# Designing a minibinder against 6-carboxy-5,6,7,8-tetrahydropterin synthase

Let us begin with a histidine, sitting just before an arginine and a leucine on a loop of the bacterial enzyme 6-carboxy-5,6,7,8-tetrahydropterin synthase. It marked the site facing our 86-residue minibinder. Binding was never measured; every structure and outcome here came from a computed prediction.

The target sequence was: MGRLGGGGVTRVIELTRCYRFPAAHVLCHDSFDDDENLRVFGKCANPGGHGHNYGIEVTVTGPVDAESGEVMSRERLDAIVGERILRRFSHRLLNDDALFEERVPTAENIARAIYHEIEAPVDAAGTARLCRVCVLETRKNRFEYADVDASRGLNPAVSSPGAR

The starting binder was: SYEEPKEIAPLTTEVKEDKYLVILVYETPSGKLRAMAYLSYLDEDGEEDVGDMIVYNYEKGIGEIDAPLDDEDGDKTYSGVLTVPN

Computed backbone of the complex, before any changes:
């Protein structure tokens, strides 16, 4: 039972790793006046920037490796996220980052940017594929970004059902 | 490829037991200077947690940063004096 063939495995399992980074952002649209920006973005339109202790959840999926028993090395996933995201975003105004040159750093756009930044390194690390990235801006706000094909058969807005 | 941000003149001052004011200045890739001021704690897992934070444009030379930050006892202004060489 515990030594099923790894290369032809019929099991597909998700691995989710959680991270945090502190960062600031200013949310505004050039086409909005100050009243519209405050109405749409609230505190996040303050000119000096507004900080959050962002949470992110990174989920990968794929066949279980026969030797390790894992979808992907947790240490390897942590290294990818740490190098590509945490070092880049921590203690910075996100608006200054090239990833947000064309899109303001809303939580949704942060999730999108993270997804696209780590997808290739995850693919290069082995057989696992990136499923989704969730950004938690506050305990009330959770934003998820996923490739629709990669999330097929999963519940993209919430945690997977109990039949995982 | 990504270039790591350069930090120039960090200042860390304990303002209460296990609570720190951090003021750092860094240079953006476009050559602008930013000063970021925030309160820093350790959470129950021993990882950094931050409270309120604010960002300013900063110019080279000597300057005082006054940061009105929300604290558990209400808003307080925290100050630091930094020098960024020309």
């Amino acid at each position: 039972m515990g030594r099923l063939g790894g290369g032809g495995v019929t099991r597909v399992i998700e691995l989710t790793r959680c991270y945090r980074f502190p960062a600031a952002h200013v949310l505004c649209h050039d086409s909005f006046d100050d009243d519209e920006n405050l109405r749409v973005f609230g505190k996040c339109a303050n000119p000096g920037g507004h900080g959050h202790n962002y949470g992110i959840e990174v989920t990968v999926t794929g066949p279980v490796d026969a030797e390790s028993g894992e979808v992907m090395s947790r240490e390897r996933l942590d290294a990818i996220v740490g190098e590509r995201i945490l070092r880049r975003f921590s203690h910075r105004l996100l608006n200054d980052d090239a990833l947000f040159e064309e899109r303001v750093p809303t939580a949704e756009n942060i999730a999108r940017a993270i997804y696209h930044e780590i997808e290739a390194p995850v693919d290069a690390a082995g057989t696992a594929r990136l499923c989704r990235v969730c950004v938690l801006e506050t305990r009330k706000n959770r934003f998820e970004y996923a490739d629709v094909d990669a999330s097929r058969g999963l519940n993209p807005a919430v945690s997977s059902p109990g039949a995982r | 490829s990504y270039e790591e941000p350069k930090e120039i003149a960090p200042l860390t001052t304990e303002v209460k037991e296990d609570k720190y004011l951090v003021i750092l200045v860094y240079e953006t890739p476009s050559g602008k200077l930013r000063a970021m001021a925030y309160l820093s704690y350790l959470d129950e897992d021993g990882e950094e947690d931050v409270g309120d934070m604010i960002v300013y444009n900063y110019e080279k030379g000597i300057g005082e940063i006054d940061a009105p930050l929300d604290d558990e006892d209400g808003d307080k202004t925290y100050s630091g004096v930094l020098t960024v060489p020309n």

That histidine was target H91, and its neighbours were R92 and L93. The binder laid several strands across them, reaching target R87 and D96 in one direction and target R20, P22 and G48 in the other. A script made each candidate by mutating the best binder so far, which I will call the parent sequence.

1. We start with Y26D, on the binder's second strand, where tyrosine lay against target R92 and hydrogen-bonded to the backbone of target L93. Predicted binding under Y26D was severely impaired. The binder could not be placed reliably, probably because a short aspartate supplied neither the ring's surface nor the hydroxyl's reach.

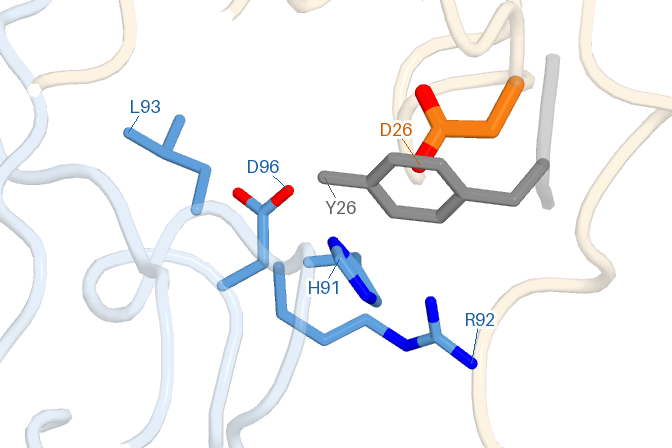
Y26D is shown with the old side chain gray, the new one orange, and target H91, R92, L93 and D96 blue. Each close-up shows one of several predicted models, with close polar atoms joined by dashes; the discussion ignores those that don't recur across predictions.

2. V55I changed a fifth-strand valine that touched target L93 and shared a backbone hydrogen bond with target G48. According to the prediction, this variant bound about as well as the parent sequence. Isoleucine kept both contacts and reached target A24, while binder E48 lost its hydrogen bond to target H91. There seemed to be room for the extra carbon, but the mutation was not kept.

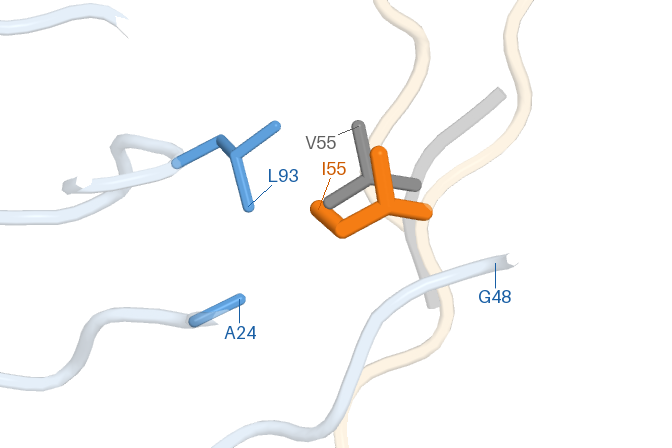
V55I is shown with target A24, G48 and L93.

3. D43E/E48D/V55A altered the same valine, along with binder D43, which paired with target R20, and binder E48, which hydrogen-bonded to target H91. The binder bearing these mutations underperformed the parent sequence in the model. E43 had no lasting partner, D48 only grazed target H91, and A55 only grazed target G48. Any of these losses could have contributed.

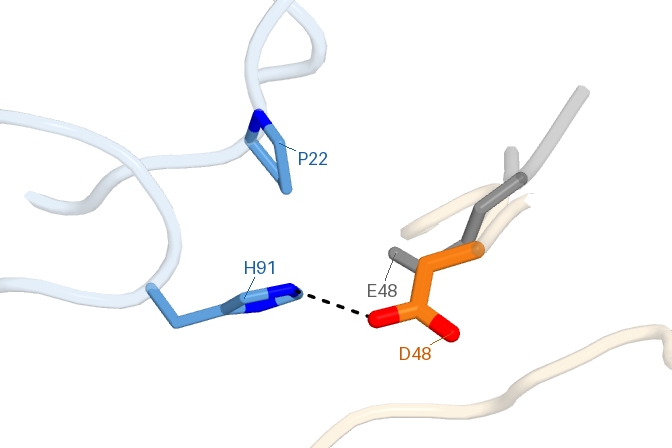
E48D is shown with target P22 and H91.

4. In P5R/M53I/I54Q, the old proline had rested on target R92, the methionine on target A23, A24 and G51, and the isoleucine on target G48. Computed binding was impaired. No dependable arrangement emerged; flexible methionine may have fitted those small residues better than branched isoleucine, but its effect was not isolated.

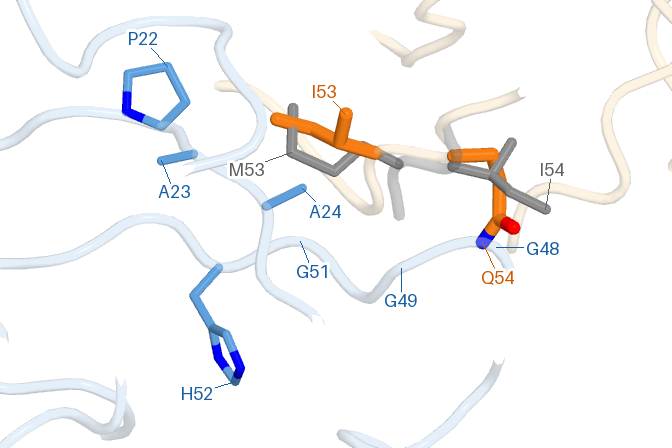
M53I and I54Q are overlaid on the earlier pose, near target A23, A24, G48 and G51.

5. E7Y/D43Y/I54W put aromatic rings in place of two acids, salt-bridged to target R92 and R20 respectively, and of the isoleucine beside target G48. The variant was predicted to bind much like the parent sequence, which stayed. Y7 hydrogen-bonded to target R92, W54 still covered target G48, and Y43 made no persistent contact. Binder D49 switched from target N53 to R20, perhaps making up for the lost bridge.

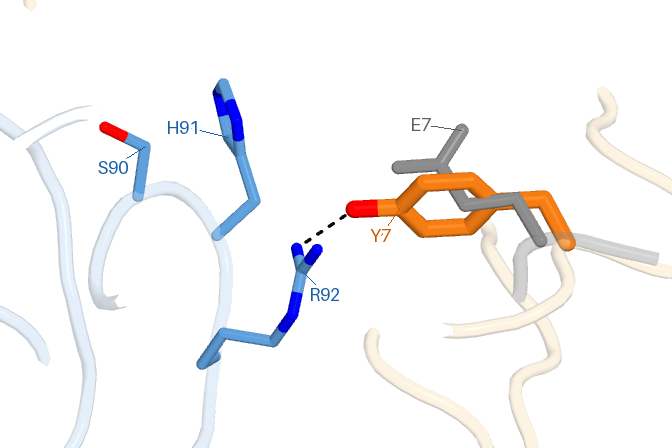
E7Y is shown with target S90, H91 and R92.

6. R34Y/G51P/E59K/P68T replaced the third-strand arginine that paired with target D96, plus three binder residues without steady target contacts. In the model, this binder fell far short of the parent sequence. Its placement became uncertain. Losing the salt bridge was one plausible cause, and distorting the fourth strand with proline was another.

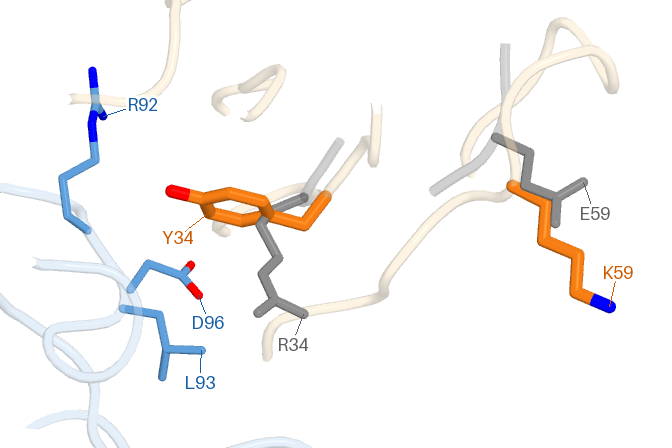
R34Y and E59K are overlaid on the earlier pose, with target R92, L93 and D96.

7. E48P removed the fourth-strand glutamate that hydrogen-bonded to target H91. Predicted binding was preserved, and the parent sequence stood. Proline made no lasting target contact, which suggested that this hydrogen bond was dispensable.

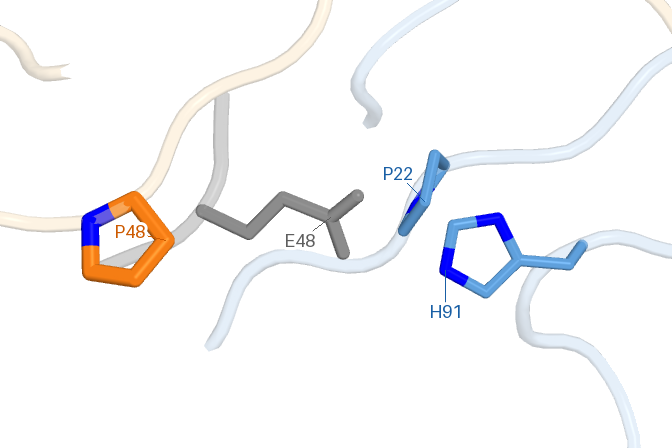
E48P is shown with target P22 and H91.

8. R34E/I54L changed the arginine bridging to target D96 and the isoleucine lying on target G48. According to the prediction, this variant bound far worse than the parent sequence. It found no convincing position. I would suspect repulsion between the new glutamate and target D96, since position 54 had accepted tryptophan, although neither mutation was tested alone.

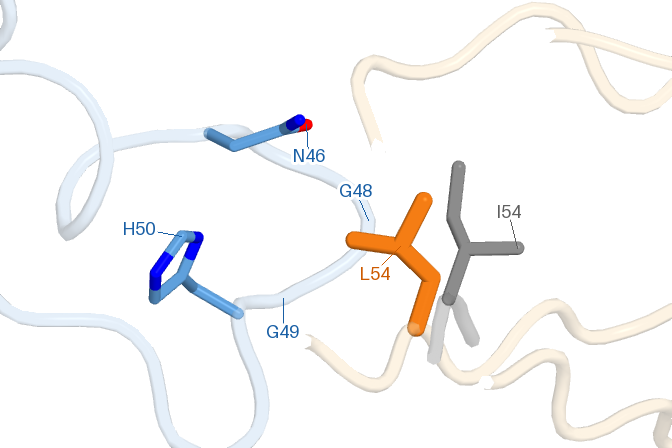
I54L is shown with target N46, G48, G49 and H50.

9. L24Q replaced a second-strand leucine that only brushed target H91 and R92. The binder bearing L24Q outperformed the parent sequence in the prediction and took its place. Glutamine hydrogen-bonded to the backbone of target H91. Its amide apparently supplied a polar partner where leucine could offer none.

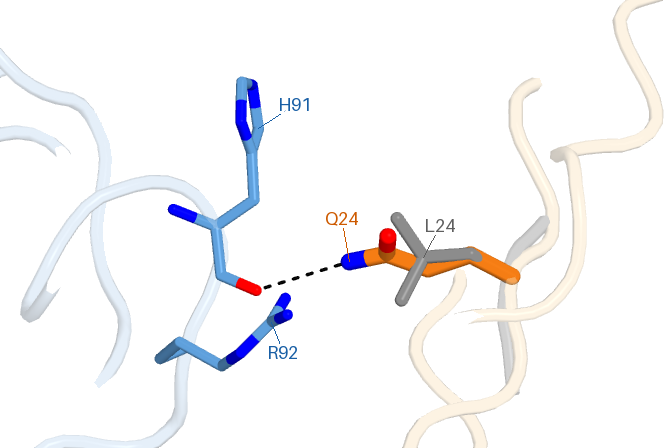
L24Q is shown with target H91 and R92.

10. Y26H exchanged the tyrosine that contacted target R92 and the L93 backbone for another aromatic residue. Modelled binding was greatly impaired. No trustworthy complex formed, so a ring alone seemed insufficient; histidine was probably too short to reproduce tyrosine's contacts.

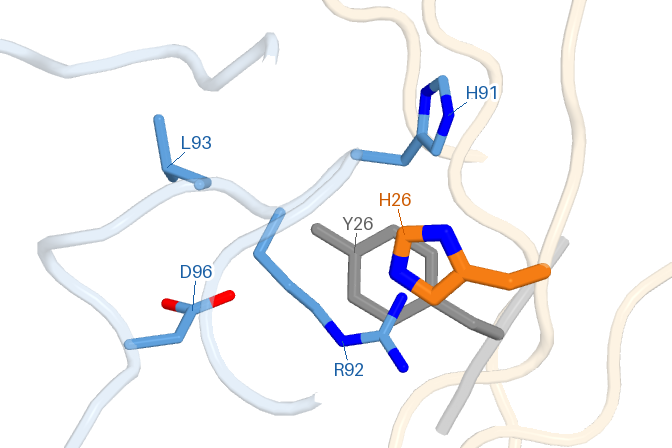
Y26H is shown with target H91, R92, L93 and D96.

11. E4Q/Y26L changed that tyrosine again, together with a loop glutamate salt-bridged to target R87. The variant was predicted to bind far worse than the parent sequence. Its position was left unresolved. Leucine lacked both ring and hydroxyl, in keeping with the earlier tyrosine replacements, though neutralizing E4 may also have mattered.

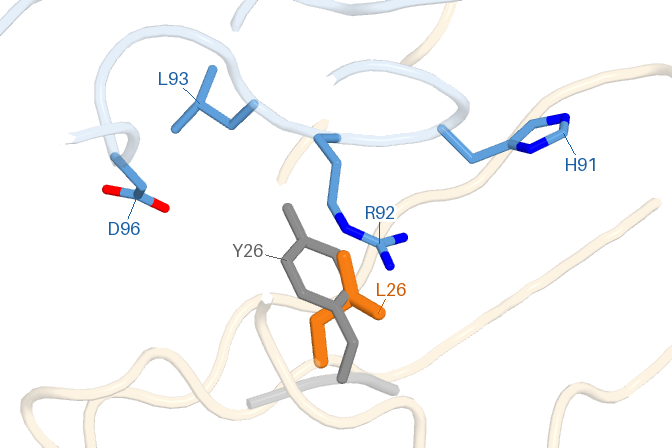
Y26L is shown with target H91, R92, L93 and D96.

12. V50E replaced a fourth-strand valine that sat against target P22 and hydrogen-bonded through its backbone to target N53. This binder underperformed the parent sequence in the calculation. Glutamate instead leaned on target H91 and hydrogen-bonded to it, while binder Q24 and E48 lost their bonds to that residue. Binder R34 gained contact with target L93, but that apparently did not offset the lost nonpolar contact and the competition around the histidine.

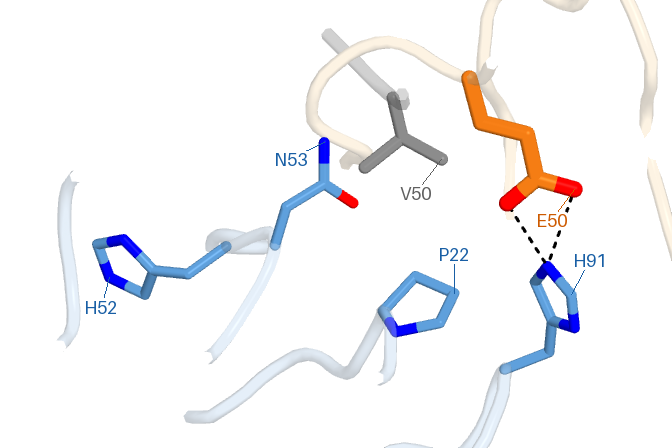
V50E is shown with target P22, H52, N53 and H91.

13. P5R/Y56W changed the loop proline resting on target R92 and a fifth-strand tyrosine with no steady target partner. Predicted binding was improved, and both mutations were carried forward. R5 hydrogen-bonded to the backbone of target S90 but approached the like charge of target R92, while W56 made no lasting contact. These mixed contacts did not clearly explain the gain.

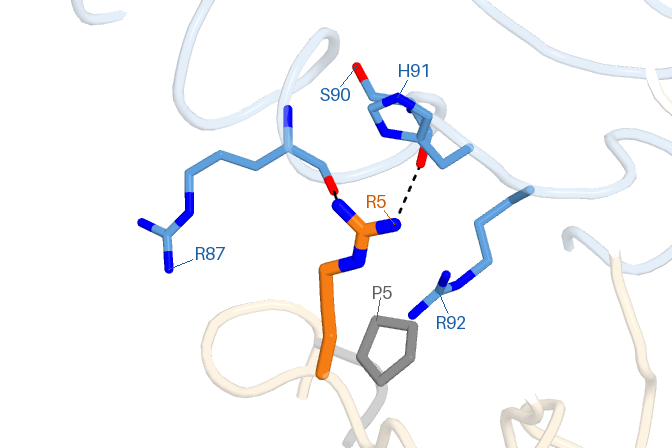
P5R is shown with target R87, S90, H91 and R92.

14. Y2Q/Y26H/Y38E/E47Q replaced three tyrosines, lying against target R88, R92 and H91 respectively, and a glutamate paired with target R20. According to the prediction, the variant bound much worse than the parent sequence. The model could not settle on a placement. Y26H had been damaging by itself, so this told us little about the other mutations.

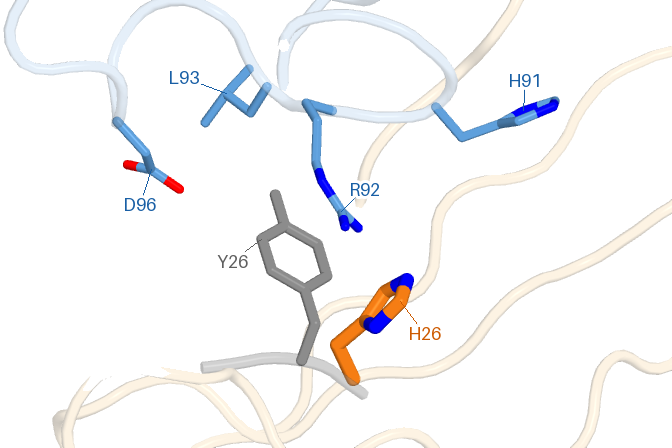
Y26H is shown beside target H91, R92, L93 and D96.

15. In S30K/D52G/I65V/P68T, only the old D52 had a steady contact, a hydrogen bond to the backbone of target G51. The binder bearing these mutations outperformed the parent sequence in the model, and all four were kept. K30 reached from its loop to form a salt bridge with target E101, the other three had no stable partners, and binder D49 lost its hydrogen bond to target N53. The new charge pair was an attractive explanation, but no candidate isolated it.

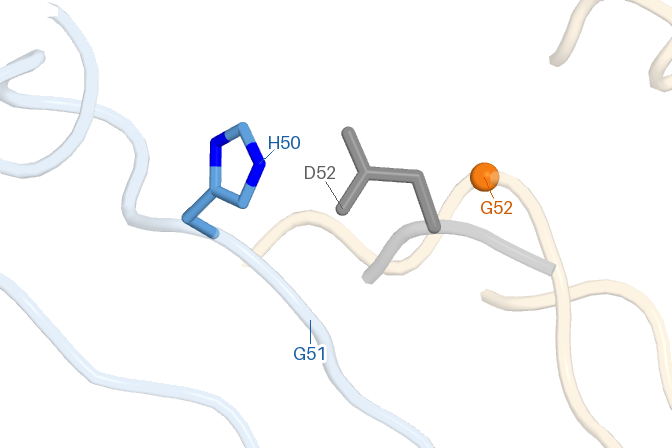
D52G is shown with target H50 and G51.

16. Next came Q24T/Y26E/V50D/V55I. In this parent sequence, Q24 only skimmed target H91, and Y26 skimmed target L93 and D96; V50 still held target P22 and N53, and V55 target G48 and L93. Computed binding was severely impaired. No reliable complex emerged. The acids at 26 and 50 were the likeliest causes, since an acid at either position had already hurt on its own.

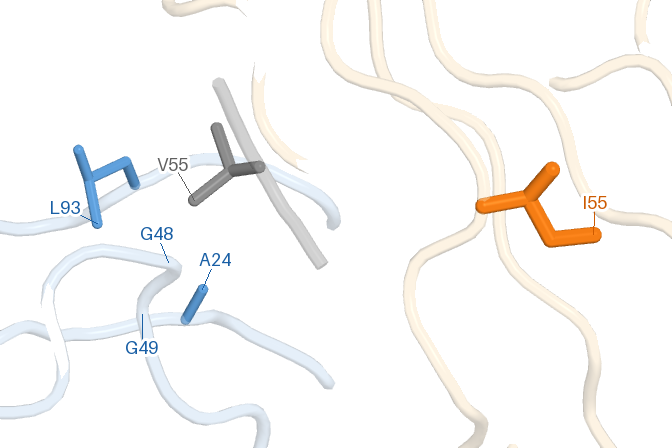
V55I is overlaid on the earlier pose, with target A24, G48, G49 and L93.

17. R5P/R34K/A37I/W56P changed the arginine beside target R92, the arginine touching target L93 and bridging to D96, and two strand residues without steady target contacts. The variant was predicted to bind far worse than the parent sequence. Yet K34 kept the bridge, though not the leucine contact; P5 grazed target R92, and binder E7 settled against it. Such modest shifts hardly explained the drop, and proline may instead have disturbed the fifth strand.

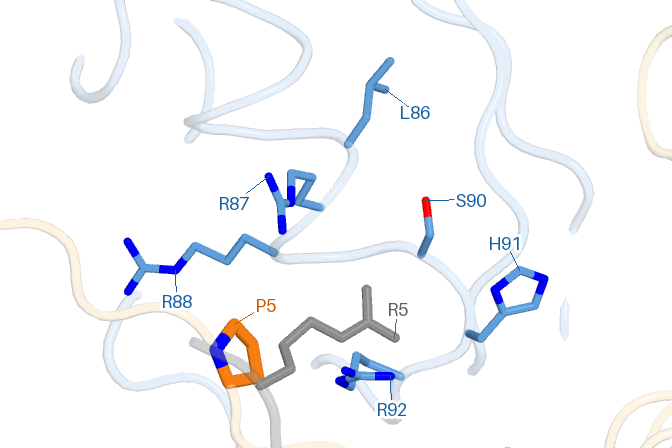
R5P is shown with target R87, R88, S90, H91 and R92.

18. R5P/P10V/A35I combined the same reversion beside target R92 with mutations at first- and third-strand positions that lacked lasting target contacts. This binder outperformed the parent sequence in the prediction and replaced it. P5 rested on target R92 again, while V10 and I35 gained no steady partners. Relief of charge repulsion may have helped, as may the preference of valine and isoleucine for strands.

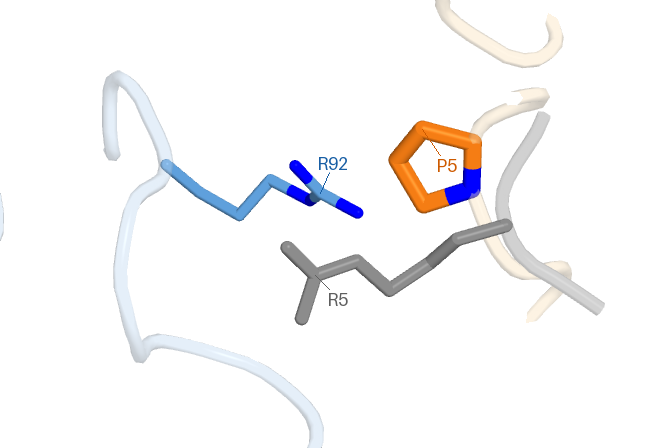
R5P is shown with target R92, the old binder overlaid on the new pose.

That last candidate was the best overall, with a confidently modelled interface and predicted binding far better than at the start. It carried P10V/L24Q/S30K/A35I/D52G/Y56W/I65V/P68T.

Its sequence was: SYEEPKEIAVLTTEVKEDKYLVIQVYETPKGKLRIMAYLSYLDEDGEEDVGGMIVWNYEKGIGEVDATLDDEDGDKTYSGVLTVPN

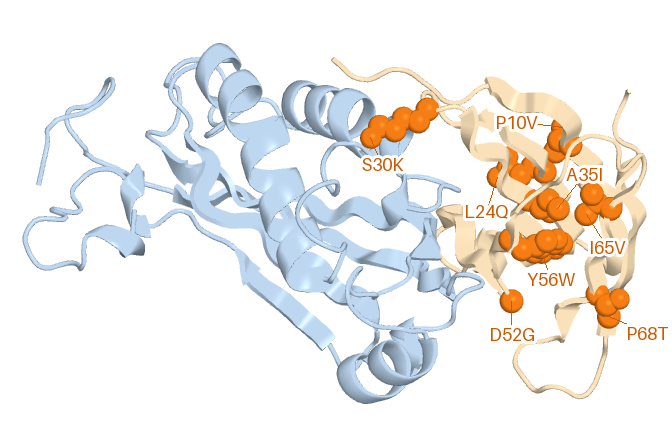
The final complex is shown with the target pale blue, the binder pale orange, and side chains differing from the start as orange spheres.

So what did this target want from a binder? Around its H91 to L93 loop, the predictions favored side chains that could reach the backbone: tyrosine at binder position 26 and glutamine at 24, both supported by single mutations. Binder P5, M36 and Y38 covered that loop's side chains. Nonpolar residues suited the neighbouring surface, with valine at 50 against target P22, methionine at 53 over target A23 and A24, and valine or isoleucine at 55 against target L93.

Around this centre, the favored design matched charges, pairing binder R34 and K30 with target D96 and E101, binder E4 with target R87, and binder D43 and D49 with target R20, although none of these pairs was tested alone. Binder position 48 could do without its hydrogen bond. The predictions argued against replacing Y26 or putting an acid at 50 and, less directly, against removing the positive charge at 34, shrinking 55, or introducing proline at 51 or 56.